The target is a bacterial YdhG-like domain-containing protein: MAQIKTHASAASVDSFIAAVPDARRRADAESLRTLLEDVSGCAAKMWGPTIIGFGSYHYRYDSGHEGDMAMIGFSPRKANLVLYFPRDFEGADALVAQLGKLKAGKGCLYVNRLSDLDGDRLADFARRSVAHMRATYPTTD

The starting design is a 74-residue minibinder: ENYADAFEKFVLKNAKEPITVMPIFDMDEDGNEVEIRIFTFKDGSSIEVIFPEKITEKEFLELIEEAKKIIESR

The two are predicted to dock like this:
């Protein structure tokens, strides 16, 4: 259903994760935050109301519109974890196929639990995603 | 091109202040993937605009009118 939701200023990352109702989702969110802080060298921050992001890159659409987005990030949702891991680099599809149990969407990956994925392969994929973004776009921490 | 891109262009053109736009995807309550644009204003507040896969022109125009009201109220 098409709709607009209005949100006040985002909570801190700590407060946002603490407010996640499911304990397993909270634990996975903390683990993933630690992983991505390590991989990116960037402190976690909120991007909009629900996205935990790391670093920033600047993009420009063919239409001329431009903006900023986290280099890499995730959102702990009710039904799953949503991974906003860039995968528009050579060999990315093959690496995604080796990660474990997930669903690849149009711009993200949907994962039920972090334990469904190979932790070392996930870290390697995240490193490649961040490196790709830093090589492709203007970025900041 | 698609309605989310057209909507984004409208908001960026009509905004009274610099805003940040963030394109993302999510699942709705039925498990269908949806396209989302999050527009963040200078005060840190935001609007999250949700575009179902099969959005109609009527729905799009209703979103545009709602966005106009939000922009005008600021």
């Amino acid at each position: 259903m098409a709709q607009i939701k209005t949100h006040a200023s985002a909570a801190s990352v700590d407060s946002f994760i603490a407010a996640v109702p499911d304990a397993r989702r909270r634990a996975d969110a903390e683990s993933l935050r630690t992983l991505l802080e390590d991989v990116s060298g960037c402190a976690a921050k909120m991007w909009g109301p629900t996205i935990i992001g790391f670093g920033s890159y600047h993009y420009r659409y063919d239409s001329g519109h431009e903006g900023d987005m986290a280099m890499i990030g995730f959102s702990p949702r009710k039904a799953n974890l949503v991974l906003y891991f860039p995968r528009d680099f050579e060999g990315a599809d093959a690496l995604v196929a080796q990660l474990g149990k997930l669903k690849a969407g149009k711009g993200c990956l949907y994962v039920n639990r972090l334990s469904d994925l190979d932790g070392d392969r996930l870290a390697d994929f995240a490193r490649r995603s961040v490196a790709h973004m830093r090589a492709t776009y203007p970025t900041t921490d | 091109e698609n309605y989310a891109d057209a909507f984004e262009k409208f908001v960026l053109k009509n905004a009274k202040e610099p805003i940040t736009v963030m394109p993302i995807f999510d699942m709705d309550e039925d498990g269908n993937e949806v396209e989302i644009r999050i527009f963040t204003f200078k005060d840190g507040s935001s609007i999250e605009v949700i575009f179902p896969e099969k959005i109609t022109e009527k729905e799009f125009l209703e979103l545009i009118e709602e966005a106009k009201k939000i922009i005008e109220s600021r």

At the site, the binder's third strand pairs with the target's N-terminal strand through Gln3, Lys5 and His7, while its second helix covers target Ala2 and Ile4. The binder's first two strands reach across target Trp47, Pro49 and Ile51 toward Arg77, Tyr84, the Lys106 loop and Tyr110. Its first helix meets target Tyr61 and His65.

All structures here are predictions, and every verdict on binding is computed from them, not measured. Each round swaps residues in the parent, the best binder so far.

Does the variant with Asp26 to Ile and Leu63 to Phe retain less affinity than the starting design? Yes, it is predicted to retain less. Ile26 still touches target Arg77 but cannot form aspartate's salt bridge, a plausible cost. Phe63 covers the same target stretch as leucine, Ala2 to Ile4, though binder Ile47 loses contact with Ile4.

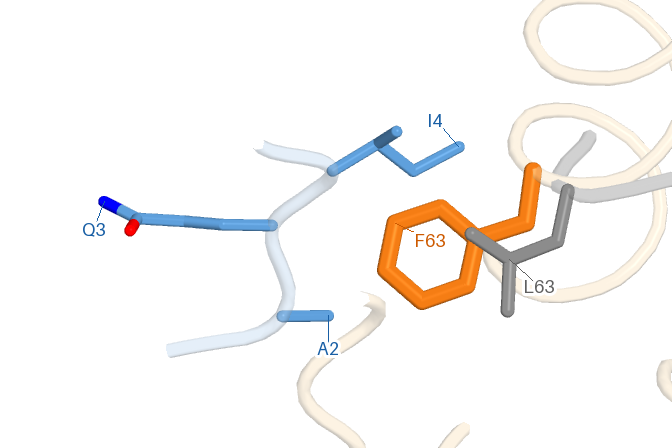
Leu63 to Phe beside target Ala2, Gln3 and Ile4, with the old side chain gray, the new one orange and target residues blue. Only one of the repeated predictions is pictured each time, with dashes for its possible hydrogen bonds; the text follows the consensus of the predictions, so the two can differ.

Which direction does binding move with Ile24 to Asp and Ser45 to Thr? Sharply upward in the prediction, making this the new parent. On the first strand, Ile24 lay against target Ile51 and Tyr84. Aspartate instead forms a salt bridge with target Arg77 and a hydrogen bond with Tyr84, suggesting that this spot suits a carboxylate. Thr45 touches target Ala8 as serine did, so Asp24 offers the likelier explanation, though the swaps are not tested separately.

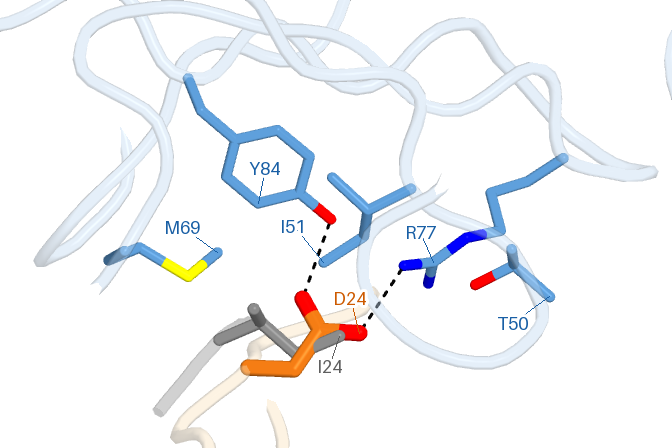
Ile24 to Asp among target Ile51, Arg77 and Tyr84.

Do Glu8 to Ala and Ile55 to Thr disrupt association with the target? Yes, modelled association weakens. Ala8, on the first helix, gives up glutamate's contact with target His65, and the loop residue Thr55 only grazes target Ala2, where isoleucine rested. Both smaller side chains seem to leave useful surface uncovered.

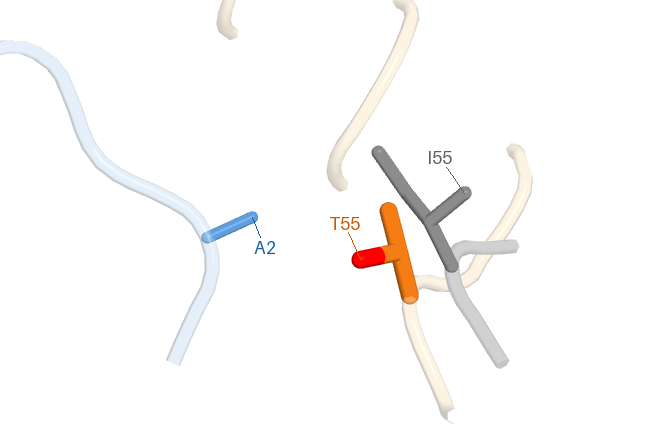
Ile55 to Thr near target Ala2.

Does the binder retain less affinity with Asp5 to His and Glu66 to Tyr? Yes, far less is predicted. His5 loses aspartate's contact with target His65. Tyr66 still meets target Ile4, but its helix neighbors Glu59, Leu63 and Ile70 lose contacts along the target's N-terminus, perhaps because the bulky ring shifts the helix.

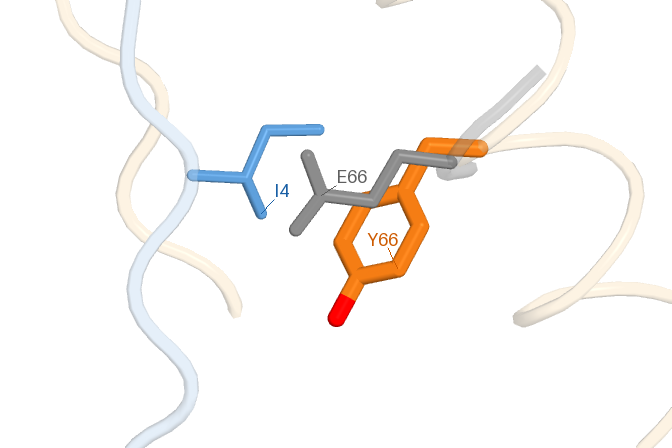
Glu66 to Tyr beside target Ile4.

Which way does binding go with Glu8 to Lys, Met22 to Gln and Glu33 to Tyr? Steeply downward in the prediction, which finds no reliable placement for the binder. In the parent, Glu8 touches target His65, Met22 lies against target Trp47 and Met69, and Glu33 hydrogen-bonds to target Tyr110 and the Lys106 backbone. Any of these could matter, but the new contacts cannot be read.

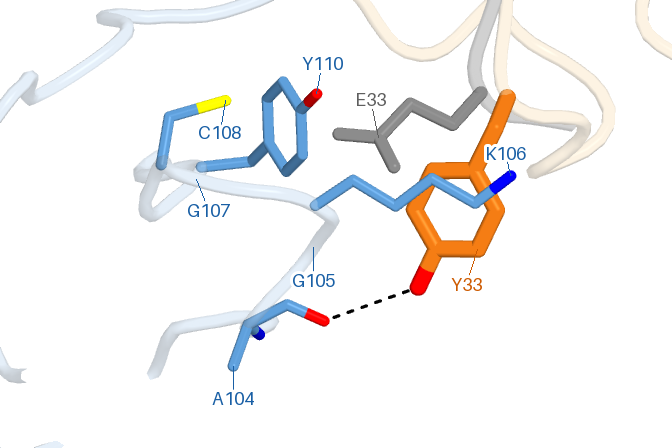
Glu33 to Tyr with target Gly105, Lys106 and Tyr110.

Is association disrupted by Asp24 to Asn, Phe25 to Trp and Asp26 to Gly? Yes, severely, in the model. Asn24 keeps the hydrogen bond to target Tyr84, Trp25 still lies along the target's Lys106 loop, and the Gly26 backbone bonds to target Tyr110. However, neither 24 nor 26 now forms a salt bridge with target Arg77, which points to lost charge as a cause.

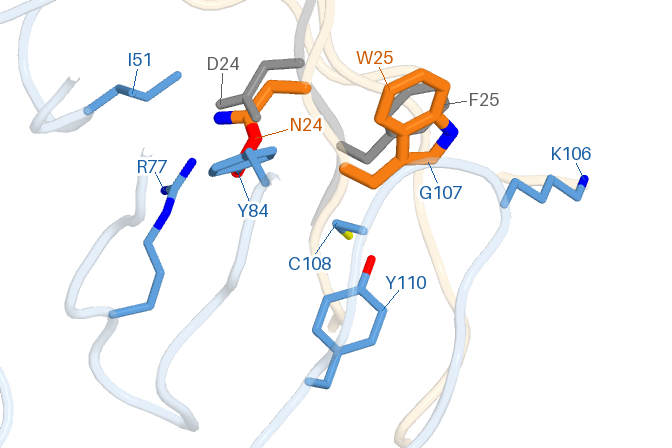
Phe25 to Trp and Asp24 to Asn near target Arg77, Tyr84 and Lys106.

Do Asp26 to Gly, Ile38 to Phe and Glu66 to Val leave less affinity than the parent has? Yes, computed affinity is much lower. Gly26 again trades the salt bridge with target Arg77 for a backbone bond to Tyr110. Phe38 and Val66 keep their target partners, Pro49 and Ile4, but the second helix loses other contacts, so the blame may be shared.

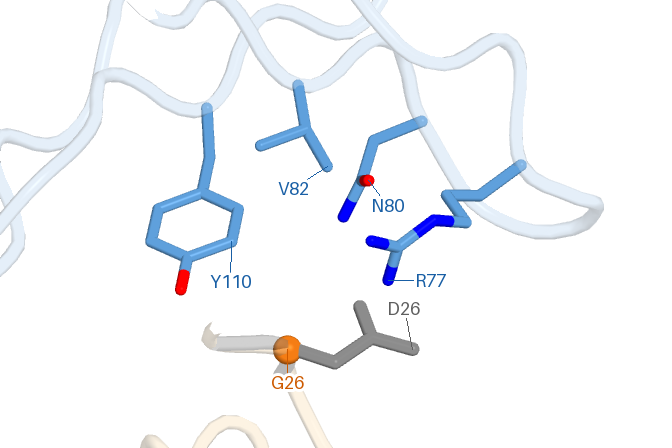
Asp26 to Gly with target Arg77 and Tyr110.

Where does binding move with Lys9 to Leu, Phe25 to Tyr and Gly44 to Pro? Far downward, by prediction. Position 9 remains marginal to the interface, and Tyr25 reproduces phenylalanine's contacts. Proline restricts the third strand's backbone where glycine was flexible, which may explain why neighboring Asp43 loses its backbone hydrogen bond to target Ser9.

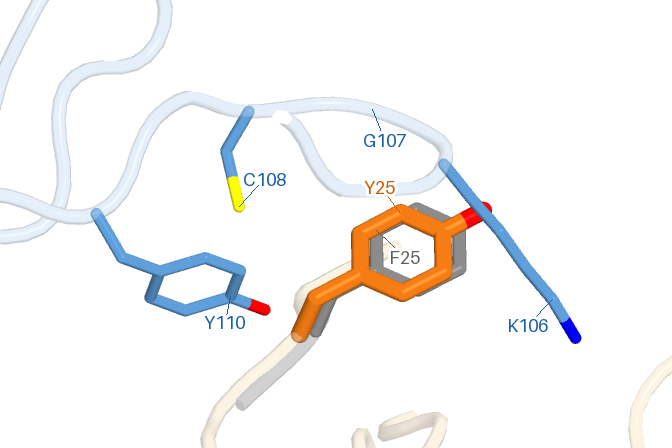
Phe25 to Tyr beside target Lys106 and Gly107.

Do Ile38 to Leu and Glu66 to Lys disrupt association? Yes, predicted association suffers badly. Leu38 still meets target Pro49, while Lys66 reverses the charge and largely leaves target Ile4. Leucine may also suit a strand less well than isoleucine, but the modest contact changes do not explain so large a drop.

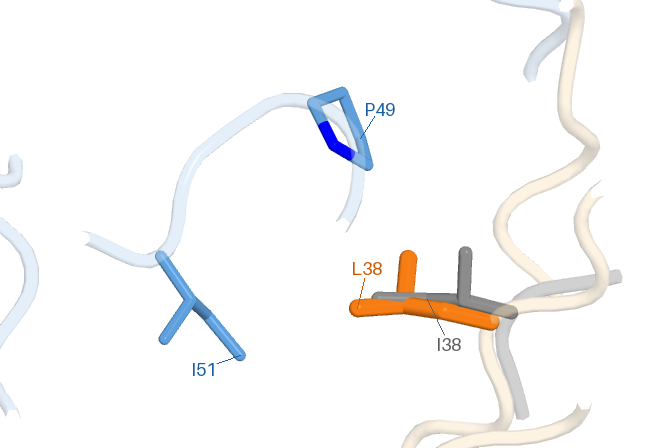
Ile38 to Leu near target Pro49 and Ile51.

Is less affinity retained with Lys9 to Tyr, Ser46 to Asp and Glu48 to Leu? Yes, much less is expected. Tyr9 stays peripheral. Asp46 and Leu48 preserve the strand pairing and both reach target Pro49, but leucine cannot make glutamate's hydrogen bond to target His7. The binder's backbone bond from Asp43 to target Ser9 also goes, and the added contacts apparently fail to compensate.

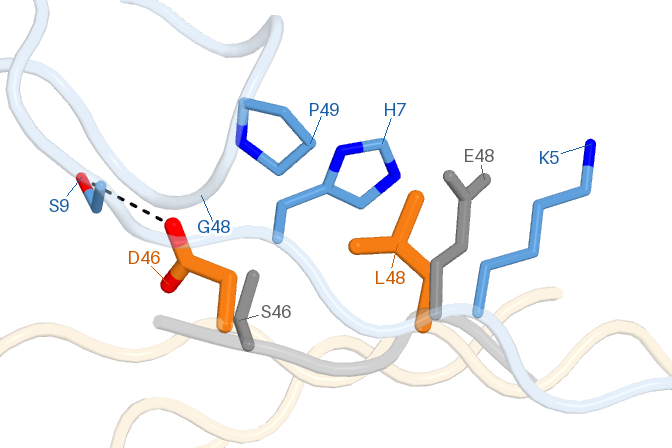
Ser46 to Asp and Glu48 to Leu with target Lys5, His7 and Pro49.

Which direction does binding take with Val49 to Phe and Ile50 to Lys? A long way downward in the model. Phe49 loses valine's contact with target Ile4. Ile50 paired with the backbone of target Gln3 and leaned on Lys5, whereas lysine only brushes target Met1. Replacing these branched, strand-favoring residues appears to fray the pairing.

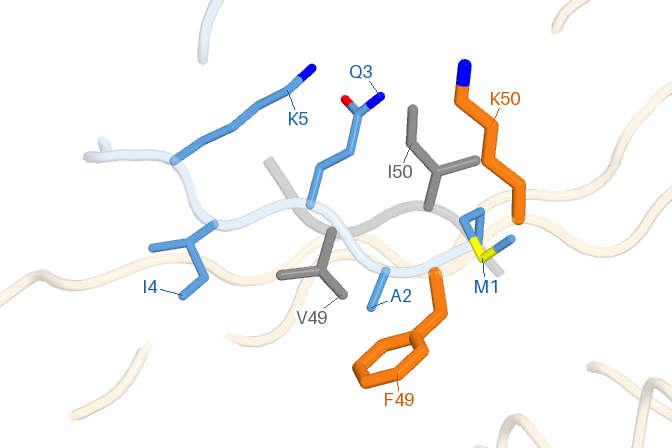
Ile50 to Lys and Val49 to Phe along target Met1 to Lys5.

Do Phe25 to Asn, Asp26 to Asn and Glu33 to Asp disrupt association? Yes, the computed loss is large. Asn25 gives up the ring's contact with target Lys106 and Gly107, and Asn26 loses the salt bridge to target Arg77. Asp33 keeps its charge but has no stable target contact, probably because it is too short to reach Lys106 and Tyr110.

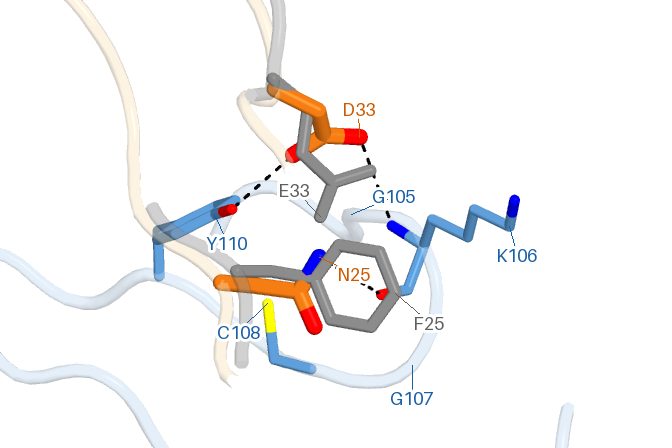
Phe25 to Asn and Glu33 to Asp near target Lys106, Gly107 and Tyr110.

Does the variant with Gly44 to Ser and Glu59 to Val hold less affinity? Yes, it is predicted to hold less. Ser44 hardly engages the target, much like glycine. Val59 draws away from target Ala2, as does binder Ile55, so a looser grip on the target's N-terminus may be responsible.

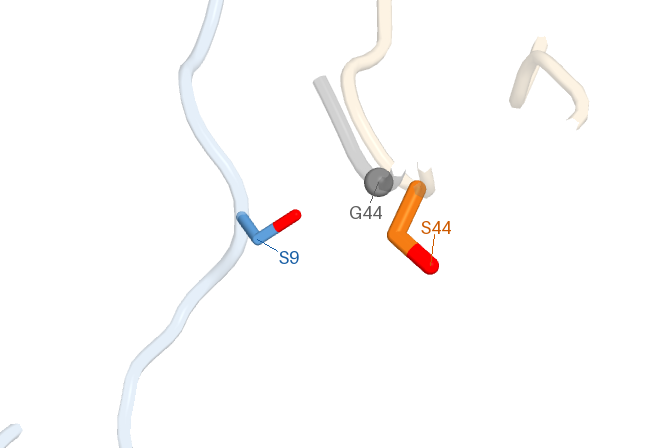
Gly44 to Ser beside target Ser9.

Which way does binding move with Met27 to Trp, Asp43 to Glu and Thr45 to Ser? Upward in the prediction, and this becomes the parent. Trp27 meets target Lys103 and Tyr110 as methionine did, possibly fitting them better with its broad ring. Glu43 keeps the backbone bond to target Ser9, and the restored Ser45 adds its own. Farther off, binder Glu8 gains hydrogen bonds to target Tyr59 and Tyr61. No single swap can claim the gain.

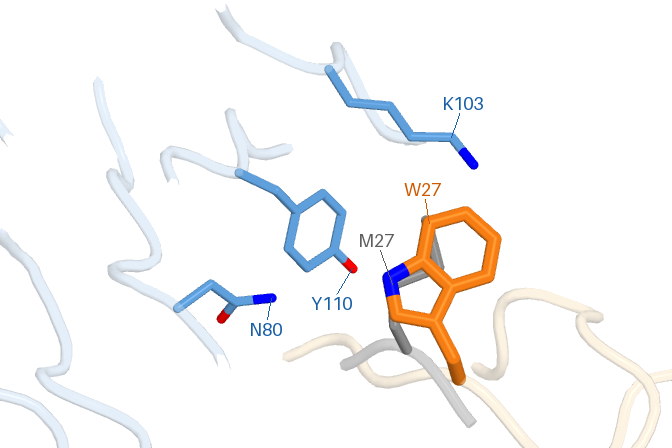
Met27 to Trp with target Lys103 and Tyr110.

Do Thr20 to Pro and Ser45 to His disrupt association? Yes, it is modelled as weaker than the new parent's. His45 still touches target Ala8 but loses the backbone bond to Ser9. Pro20 keeps threonine's contact with target Trp47, though its rigid ring may strain the first strand.

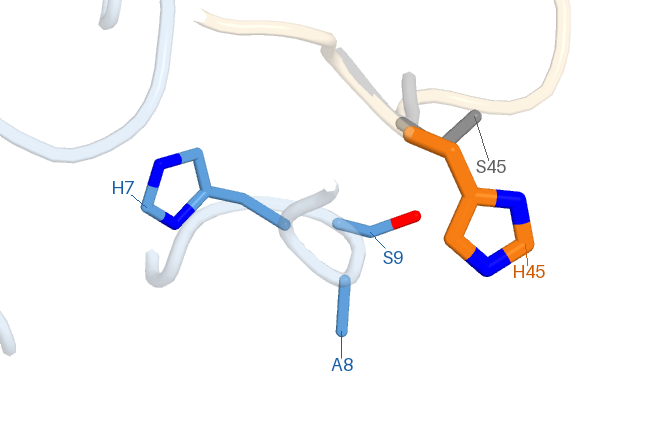
Ser45 to His near target His7, Ala8 and Ser9.

Does the binder retain less affinity with Lys13 to Glu, Asp24 to Glu and Ile55 to Tyr? Yes, far less is predicted, and no trustworthy bound arrangement emerges. In the parent, Lys13 touches target His65, Asp24 engages target Arg77 and Tyr84, and Ile55 rests on target Ala2. Glutamate may be too long at 24, but the charge reversal at 13 or the bulk at 55 could equally be the cause.

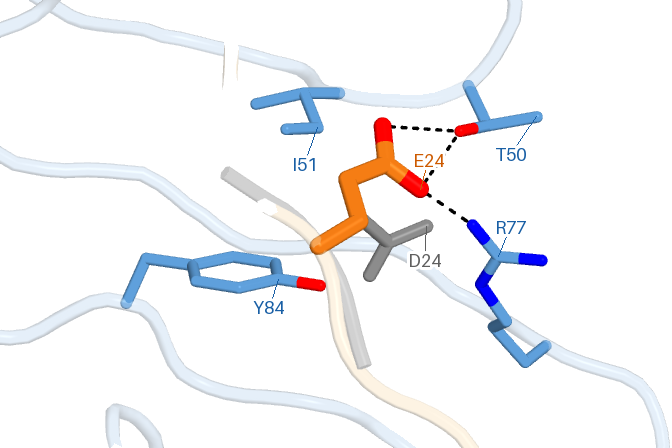
Asp24 to Glu among target Ile51, Arg77 and Tyr84.

The best design comes from round 14 and differs from the start by Ile24 to Asp, Met27 to Trp and Asp43 to Glu. It is predicted to bind far better than the start, with a confidently modelled interface.

Its sequence is: ENYADAFEKFVLKNAKEPITVMPDFDWDEDGNEVEIRIFTFKEGSSIEVIFPEKITEKEFLELIEEAKKIIESR

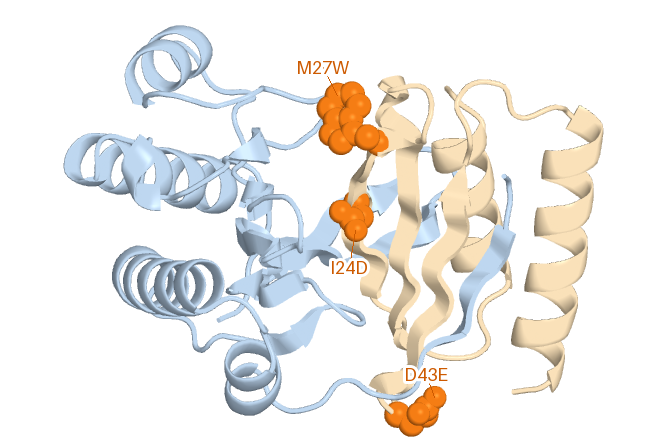
The final complex, with the target pale blue, the binder pale orange and side chains that differ from the start as orange spheres.

The predictions favor a binder that pairs with the target's N-terminal strand through Ser46, Glu48 and Ile50, with Glu48 also bonding to target His7 and branched hydrophobic residues at 49 and 50. Binder Ile55, Glu59, Leu63 and Glu66 cover target Ala2 to Ile4, while the backbone at 43 and 45 holds target Ser9.

Across the site, they favor aspartates at binder positions 24 and 26 for target Arg77, and large nonpolar side chains at 22, 25 and 27 for target Trp47, the Lys106 loop and Tyr110, respectively. At 33, glutamate's reach appears useful. Because the swaps come in groups, the cautions are inferences: avoid neutralizing those aspartates, shortening Glu33, replacing Glu66 or introducing proline into the binder's strands.